Client: The target is the HutD protein from Phyllobacterium: MKILRASDHRRMPWKNGGGVTTEIAVAPPGASVGNFDWRISMATVAADGPFSRFEGIDRTLTVLSGEGLDLTVESETPVRLTPAGKPHPFPGDMAASAKLIAGPVTDFNVMTRRGRWTHSVDNLTIDGTQVLPVVGNVCIIFCRSGQITIDKLSVLYAHDAALIEGSAGAPEIAVSGSGEAIIVHLSQTLSAE

The starting binder is this nanobody, with both chains numbered sequentially: EVQLVESGGGLVQPGGSLTLSCAASGSISSFSVMAWYRQAPGKKRELVAGIGRSGSRDYMDSVKGRFTISRDNAKNSVYLQMNSLRAEDTAVYYCAAEPSDEEEMASLYWGQGTLVTVSS

Here is the predicted structure of the unmutated complex.
């Protein structure tokens, strides 16, 4: 298990100068924004406009803070995303745009390279103790707010994360405390050819 | 920096054809999306057609079957073949491009526009 402290997250200034992405984790280590297999990040959307397109990437966007945004993917009906809402999956290589409801929004992004990796993202409220299965090859527990203790050893505070690698026998992990979390499962897929 | 230069606009009769061209030059050599937008007087700018790096295409409904977008990645150029032109296609057409490998929010670079007038 690896603890990823908020203070150690890599800051990635945007090439266009419009903001900074906070990279929580990436594979392979040191991969660029153009060639990662999977990536966990946060960013602040401070203006209406198009999201960057990531060729061959499946993306799930979760709003962490702010009043929300309306996400439009291609010509589809806009979907309103707020901090109270569920993680929202969409193809990262489709045209997508944000229209802010009221002021800046901070979001949490999980991105996986289609055909090589898949992911799931879920909100979790922790109040007391519960045991979570470690599903897939990598599990990431991200502390959204409050305090979350992992395996009675490591305490996560806001924006800290724990990275847990799965084994052939799917391990379990005990989580306890009082807080809100996002649980990410990353699974490697077999190449079609 | 990026500069986008459109060409091919002009006056054409209903039912006619035009080809719009746009070339990107400057320090950025790779684009995830290249697109054509248009703006008619008193209307908002609207997406006409877009094309991704892999060649995936998207069109607004009113131009499907009449317009064809294509790109030449080696020349950093995008083209719009416009056939069966109608009076409602009259607008200033803008080339737009999104650099590859940008973080969360895209930059969208714009050309100066080229006027297309469909009139008898």
């Amino acid at each position: 298990m690896k603890i990823l402290r908020a203070s150690d997250h890599r800051r990635m200034p945007w090439k266009n100068g419009g903001g900074v992405t906070t990279e929580i984790a990436v594979a392979p280590p040191g991969a660029s924004v153009g060639n990662f297999d999977w990536r966990i990040s946060m960013a602040t959307v401070a203006a209406d406009g198009p999201f960057s397109r990531f060729e061959g990437i499946d993306r799930t966007l979760t709003v962490l803070s702010g009043e929300g945004l309306d996400l439009t993917v291609e010509s589809e009906t806009p979907v309103r995303l707020t901090p109270a809402g569920k993680p929202h999956p969409f193809p990262g290589d489709m045209a997508a745009s944000a229209k802010l409801i009221a002021g800046p929004v901070t979001d949490f992004n999980v991105m996986t390279r289609r055909g090589r990796w898949t992911h799931s993202v879920d909100n979790l409220t922790i109040d007391g103790t519960q045991v979570l299965p470690v599903v897939g090859n990598v599990c990431i527990i991200f502390c959204r707010s409050g305090q979350i203790t992992i395996d009675k050893l490591s305490v996560l505070y806001a924006h800290d994360a724990a990275l847990i690698e799965g084994s052939a026998g799917a391990p379990e992990i005990a989580v306890s405390g009082s807080g809100e979390a996002i649980i990410v499962h990353l699974s490697q897929t077999l190449s079609a050819e | 920096e990026v500069q986008l230069v459109e060409s091919g606009g002009g006056l054409v009769q209903p039912g006619g054809s035009l080809t719009l061209s746009c070339a990107a030059s400057g320090s950025i050599s790779s684009f995830s999306v290249m697109a054509w937008y248009r703006q008619a007087p008193g209307k908002k700018r609207e997406l006409v057609a877009g094309i991704g790096r892999s060649g995936s295409r998207d069109y607004m409904d009113s131009v499907k079957g009449r317009f064809t977008i294509s790109r030449d990645n080696a020349k950093n150029s995008v083209y719009l073949q416009m056939n069966s032109l109608r009076a409602e296609d009259t607008a200033v057409y803008y080339c737009a491009a999104e650099p590859s490998d940008e973080e969360e929010m895209a930059s969208l670079y714009w050309g100066q526009g080229t006027l297309v007038t469909v009139s008898s």

Consultant: Every structure and binding outcome here is a computer prediction, not a measurement.

Client: The first step on the binder is Asp58Ser/Ser100Phe/Ser107Arg. Asp58 sits near the target's like-charged Glu74, Ser100 grazes target Lys15, and Ser107 hydrogen-bonds to target Asn16.

Consultant: It scores below the start, which remains the running best. No reliable pose emerges, so contacts cannot explain why.

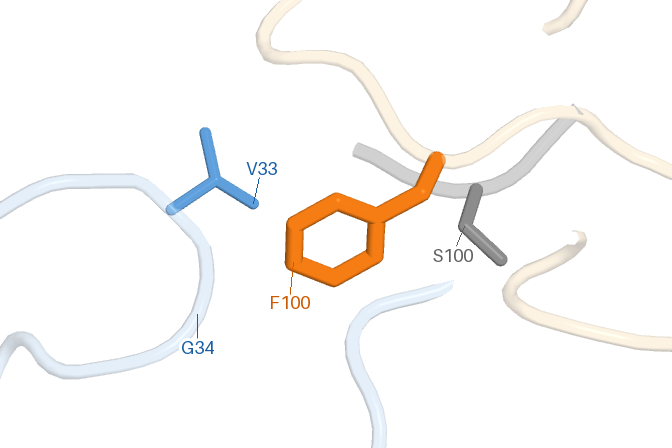
Ser100Phe near target Val33 and Gly34, with the old side chain gray, the new one orange and target residues blue. Only one of the repeated predictions is pictured each time, with dashes for its possible hydrogen bonds; the text goes by what most predictions agree on, which may be fewer bonds.

Client: What about Ser32Gln/Glu102Gly/Glu103Phe/Met105Ile? Ser32, in CDR1, brushes target Arg53. In CDR3, Glu102's backbone bonds to target Ser52, Glu103 forms a salt bridge with target Arg39, and Met105 nestles against the target's Trp14, Val45, Gly49, Pro50 and Phe51.

Consultant: This is expected to be a weaker binder. Its placement is uncertain, though losing the salt bridge may contribute.

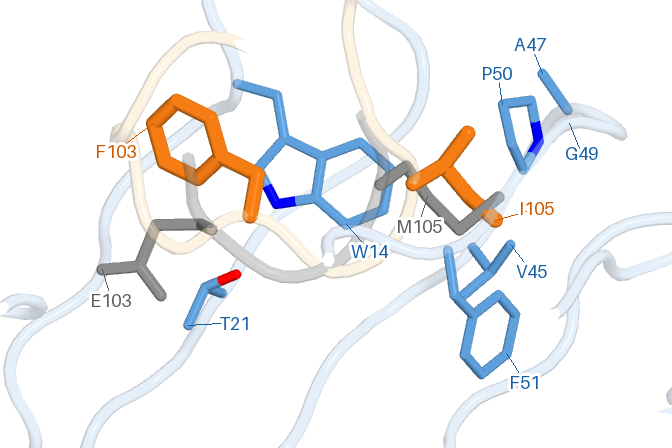
Met105Ile/Glu103Phe with target Trp14, Thr21, Val45 and Phe51.

Client: And Ser54His/Asp58His/Glu98Ser/Met105Thr? Ser54, in CDR2, hydrogen-bonds to target Glu55, and Glu98 to the backbone of target Arg53.

Consultant: Predicted binding is far weaker, without a dependable pose. Threonine may be too short and polar for methionine's hydrophobic patch, but the swaps cannot be separated.

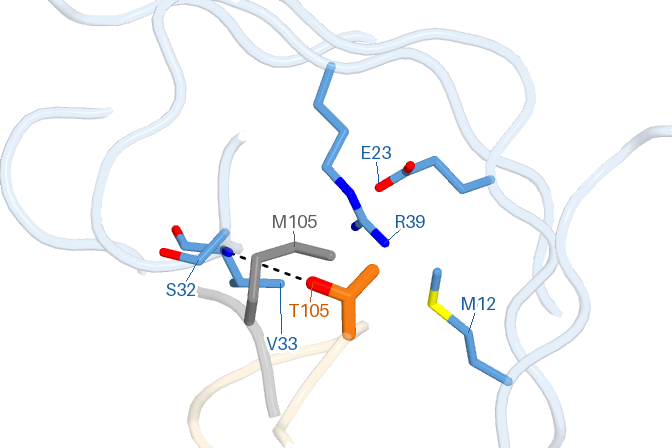
Met105Thr near target Met12, Glu23 and Arg39, with the old binder overlaid on the new pose.

Client: How does Asp58Asn/Glu102Phe/Glu103Gln/Met105Tyr fare? Besides its salt bridge, Glu103 rests against target Trp14, Thr21 and Val33.

Consultant: It scores far below the running best. The geometry is unresolved; the added aromatic rings might crowd CDR3.

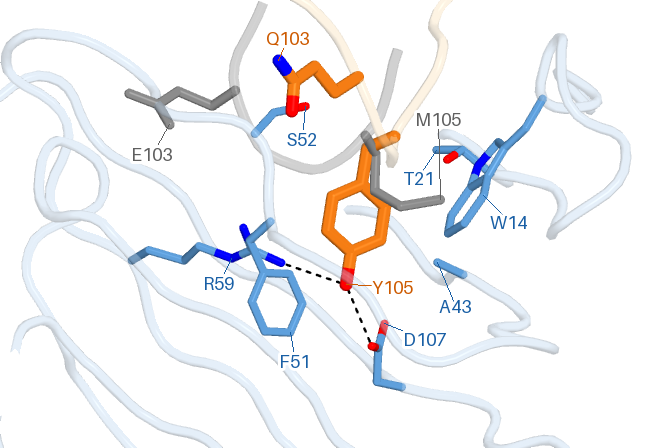
Met105Tyr/Glu103Gln near target Trp14, Phe51 and Arg59, with the old binder overlaid on the new pose.

Client: Next is Ser32Asn/Asp58Ser/Met105Ile, at positions beside the target's Arg53, Glu74 and Trp14, respectively.

Consultant: It is predicted to bind more weakly. With no trustworthy pose, the cause stays open.

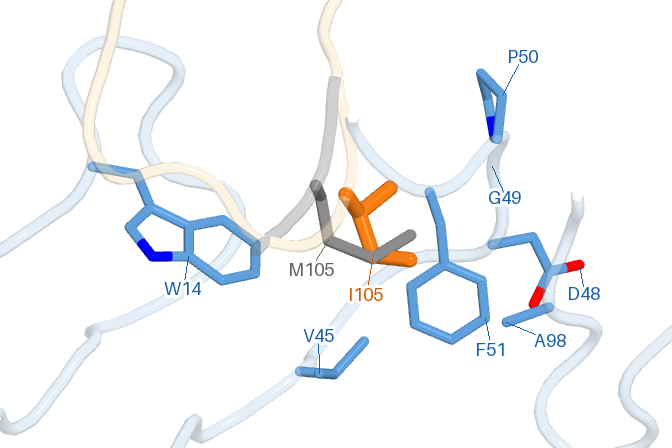
Met105Ile with target Trp14, Val45, Pro50 and Phe51.

Client: What of Val33Gln/Met105Thr? The binder's Val33 leans on target Arg53, while Met105 covers the hydrophobic patch.

Consultant: A much weaker binder is expected. It finds no convincing placement, perhaps because both swaps make nonpolar contact residues polar.

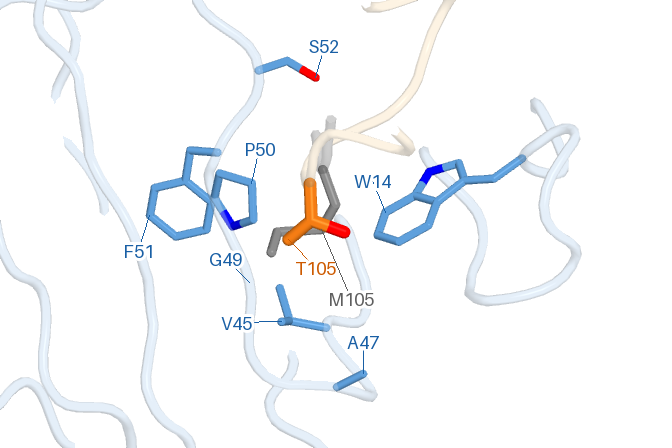
Met105Thr with target Trp14, Val45, Phe51 and Ser52.

Client: Then Val33Ser/Ser54Met/Glu102Asp/Ser107Arg? The old residues meet the target's Arg53, Glu55, Ser52 and Asn16, respectively, all but valine through hydrogen bonds.

Consultant: This scores above the start and becomes the running best. Ser33 still touches target Arg53, Met54 lies against target Glu55, and Arg107 against target Lys15 and Asn16, while Asp102 makes only glancing contact. Binder Ser56 gains hydrogen bonds to target Glu55 and the Asp93 backbone, although binder Glu103 loses those to target Thr21 and Ser52. Longer side chains and a better-seated CDR2 may outweigh that loss.

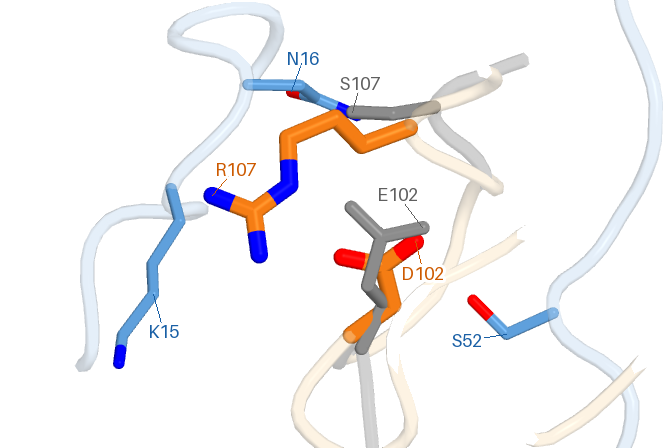
Glu102Asp/Ser107Arg with target Lys15, Asn16 and Ser52.

Client: From there, what does Glu103Ser/Arg107Asn do? Glu103 touches target Met12, Trp14 and Thr21 and pairs with target Arg39; Arg107 lines target Lys15 and Asn16.

Consultant: The result is predicted to bind far more weakly. Ser103 keeps target Trp14 and adds a backbone bond to target Ser52, but the salt bridge goes, and Asn107 scarcely reaches its neighbours. Shortening both side chains plausibly loosens the loop.

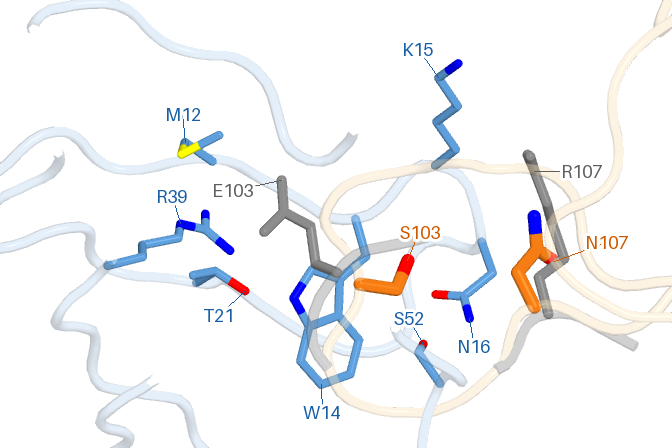
Glu103Ser/Arg107Asn with target Trp14, Lys15, Asn16 and Arg39.

Client: And Ser32Tyr/Ser33Val/Ser56Ile/Arg107Lys? Ser32 and Ser33 sit by target Arg53, and Ser56 hydrogen-bonds to the target's Arg53, Glu55 and Asp93 backbone.

Consultant: That scores far below the running best. No pose is secure, but isoleucine lacks the hydroxyl that this polar cluster probably favors.

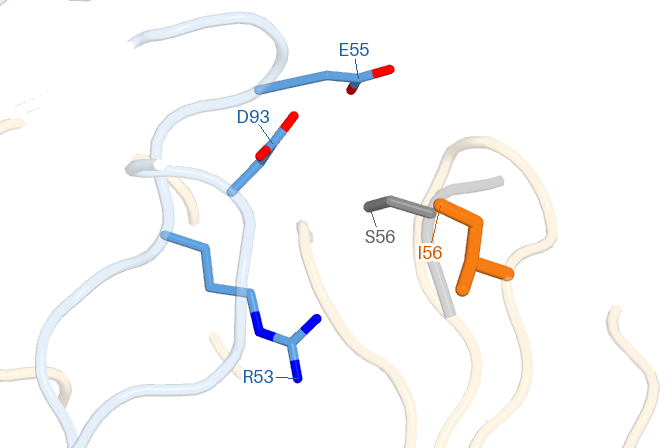
Ser56Ile with target Arg53, Glu55 and Asp93.

Client: Consider Met54Asp/Glu104Phe/Ala106Tyr. Met54 contacts target Glu55. Glu104 pairs with target Arg59, hydrogen-bonds to target Asn109 and Ser52, and fits against target Trp14, Ala43 and Phe51. Ala106 bonds backbone to backbone with target Pro50.

Consultant: Much weaker binding is predicted, with the arrangement unclear. Phenylalanine cannot replace a salt bridge, and Asp54 could repel target Glu55.

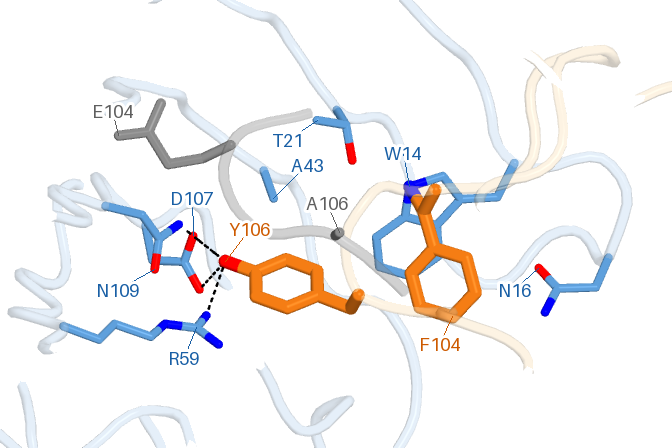
Glu104Phe/Ala106Tyr near target Trp14, Arg59 and Asn109, with the old binder overlaid on the new pose.

Client: What about Met105Val/Arg107Trp, at the target's hydrophobic patch and its Lys15–Asn16 loop?

Consultant: It is expected to be a far weaker binder. The new contacts are uncertain; valine may lack reach, or tryptophan may be too bulky.

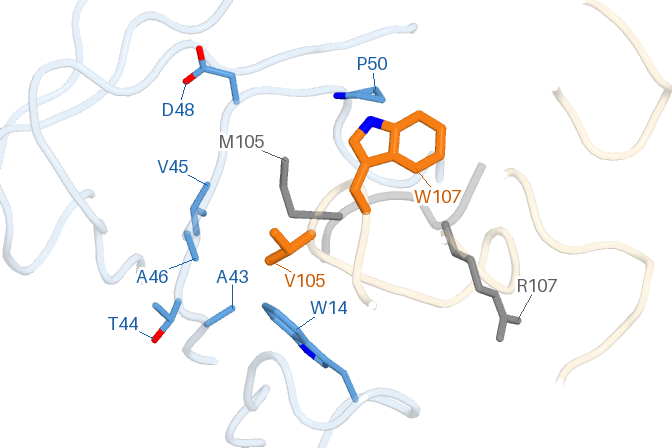
Met105Val/Arg107Trp with target Trp14, Val45 and Pro50.

Client: The next step is Arg57Thr/Glu103Ser/Met105Ile/Arg107Asn. Arg57 skims target Glu74, and the others contact the target around Trp14 and Asn16.

Consultant: It scores below the running best. Thr57 has no lasting contact, Ser103 lacks the salt bridge, and Asn107 touches target Asn16. Ile105 keeps most of the patch but loses target Pro50. The drop is smaller than with Glu103Ser/Arg107Asn alone, so isoleucine may be tolerable here.

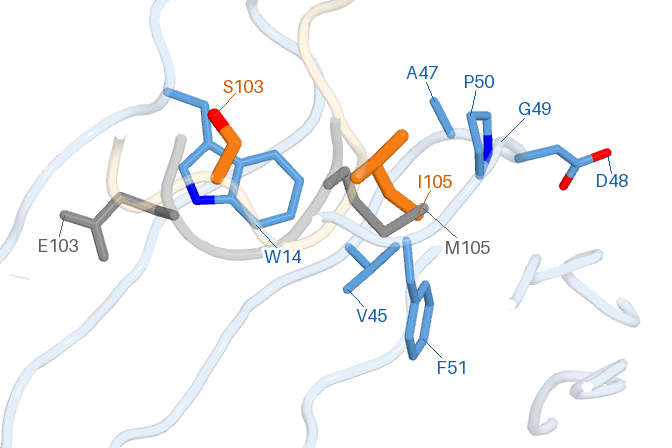
Met105Ile/Glu103Ser with target Trp14, Val45, Pro50 and Phe51.

Client: How about Ser32Asn/Asp102Leu? Ser32 only brushes target Arg53, as Asp102 does target Val33, Ser52 and Phe54.

Consultant: This is predicted to bind more tightly and becomes the running best. Asn32 hydrogen-bonds to the backbone of target Arg53, and Leu102 settles against target Val33 and Phe54. Binder Lys64 gains a salt bridge to target Glu74, while binder Glu103 loses its bridge to target Arg39. The amide's longer reach and leucine's hydrophobic contact could each help.

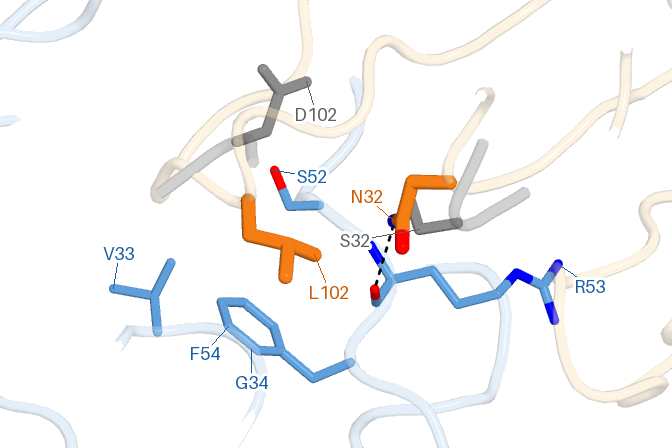
Asp102Leu/Ser32Asn with target Val33, Arg53 and Phe54.

Client: Then Ser33Arg/Arg57Tyr/Arg107Thr? Ser33 and Arg57 lightly touch target Arg53 and Glu74, respectively, and Arg107 rests on target Asn16.

Consultant: The design scores far lower and has no settled pose. Arg33 might repel target Arg53, and threonine offers less reach at 107.

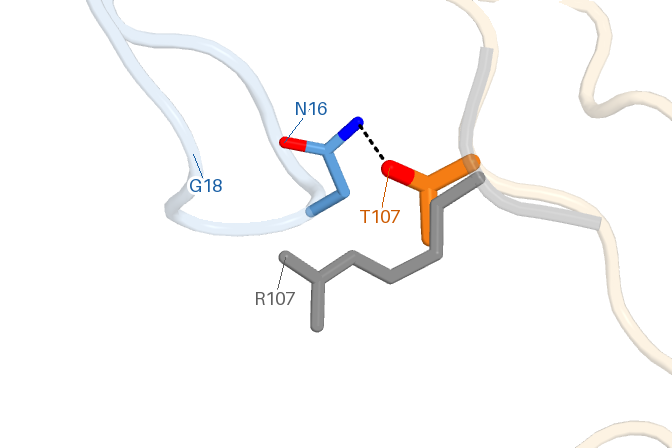
Arg107Thr with target Asn16 and Gly18.

Client: And Ser33Gly/Gly52Glu/Glu104Tyr? Ser33 and Gly52 graze target Arg53, the glycine also grazes target Glu55, and Glu104 still pairs with target Arg59.

Consultant: It is predicted to bind much more weakly. Placement is doubtful, but an aromatic residue at 104 again removes a charge pair that may anchor CDR3.

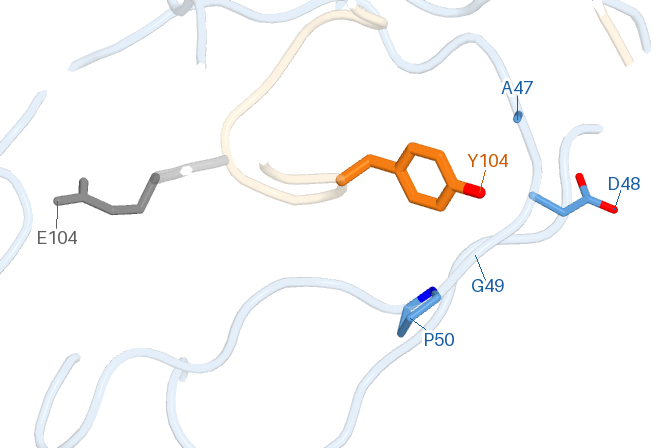
Glu104Tyr near target Asp48, Gly49 and Pro50, with the old binder overlaid on the new pose.

Client: What happens with Asp58Ser/Glu103Ser? Asp58 now forms a salt bridge with target Arg53 and bonds to the backbone of target Ala95. Glu103 touches target Trp14 and hydrogen-bonds to target Lys15, Asn16 and Ser52.

Consultant: A far weaker binder is expected. Ser58 merely rests on target Glu74, whereas Ser103 retains target Trp14, Asn16 and Ser52. Binder Ser56 and Tyr59 also lose hydrogen bonds, so a loosened CDR2 seems the likelier cause.

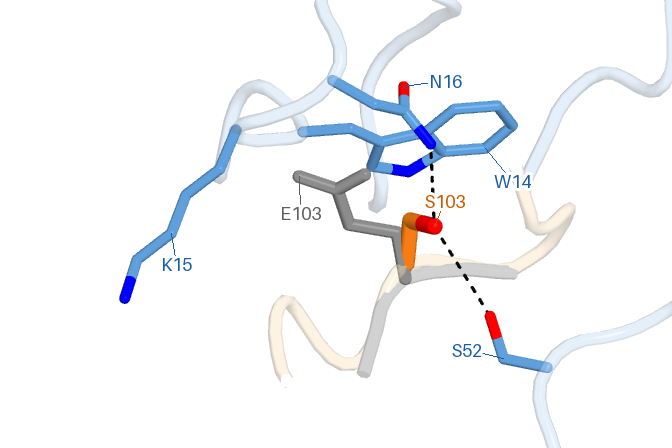
Glu103Ser with target Trp14, Lys15, Asn16 and Ser52.

Client: Consider Met54Lys/Arg57Leu/Ala106Phe/Arg107Thr. The old residues adjoin the target's Glu55, Glu74, Pro50 and Asn16, respectively.

Consultant: It scores far below the running best. Without a credible pose this is speculative, but phenylalanine may disrupt the close backbone pairing at 106.

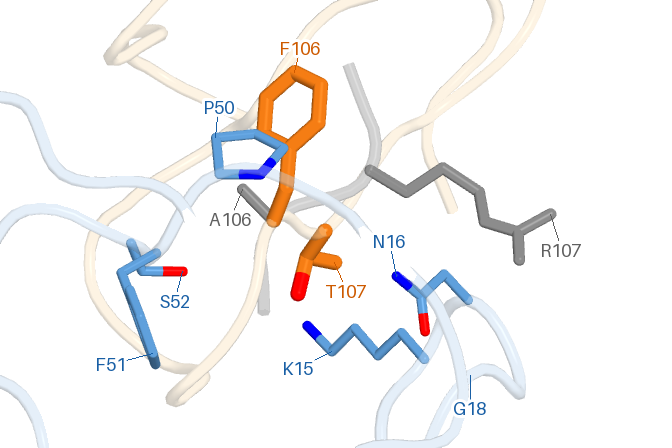
Ala106Phe/Arg107Thr with target Asn16, Pro50 and Phe51.

Client: What about Ser100Phe/Leu102Asp/Glu103Ser? Ser100 has no stable contact, Leu102 lies on target Val33 and Phe54, and Glu103 meets target Trp14, Lys15, Asn16 and Ser52.

Consultant: This is expected to be a stronger binder and becomes the running best. Asp102 forms a salt bridge with target Lys15, which Phe100 only brushes. Ser103 hydrogen-bonds to target Asn16 and Ser52, and binder Asp101 gains a backbone pairing with target Lys15. Serine at 103 also appears in losing steps, so its effect probably depends on context; here both Asp58 and Arg107 remain in the binder.

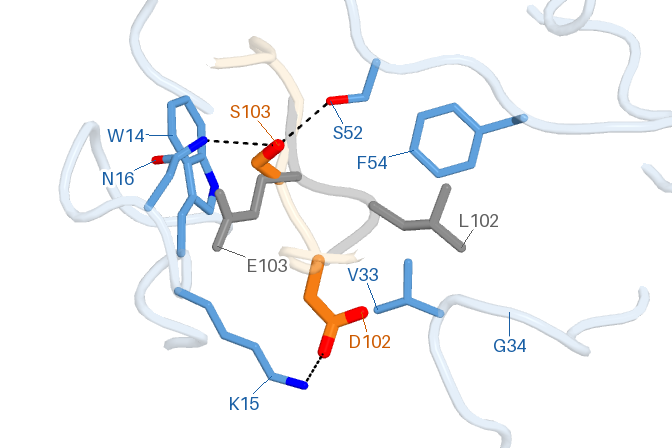
Glu103Ser/Leu102Asp with target Trp14, Lys15, Asn16, Val33 and Ser52.

Client: Which design is best overall?

Consultant: That one, which scores far above the start. It carries Ser32Asn/Val33Ser/Ser54Met/Ser100Phe/Glu102Asp/Glu103Ser/Ser107Arg: EVQLVESGGGLVQPGGSLTLSCAASGSISSFNSMAWYRQAPGKKRELVAGIGRMGSRDYMDSVKGRFTISRDNAKNSVYLQMNSLRAEDTAVYYCAAEPFDDSEMARLYWGQGTLVTVSS

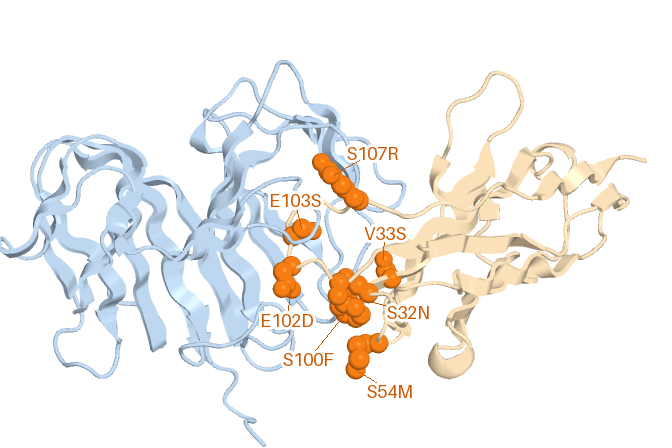
The whole final complex, with the target pale blue, the binder pale orange and side chains that differ from the start as orange spheres.

Client: So what does this target want from a binder?

Consultant: No swap is tested alone, so the lessons are inferences. The predictions favor a CDR3 with glutamate at 104 for target Arg59 and Asn109, flexible, hydrophobic methionine at 105 for the target's Trp14, Val45 and Phe51, and small alanine at 106 beside target Pro50. Around that core, they favor acidic Asp102, small polar Ser103 and long Arg107 together, engaging target Lys15 and Asn16.

In CDR1 and CDR2, they favor polar partners for target Arg53: an amide at 32, a hydroxyl at 56 and aspartate at 58, despite nearby target Glu74. Met54 supplies packing against target Glu55.

They disfavor combinations that put aromatics at binder positions 104 to 106, shrink Met105 to threonine or valine, or replace Ser56, Asp58 or Arg107.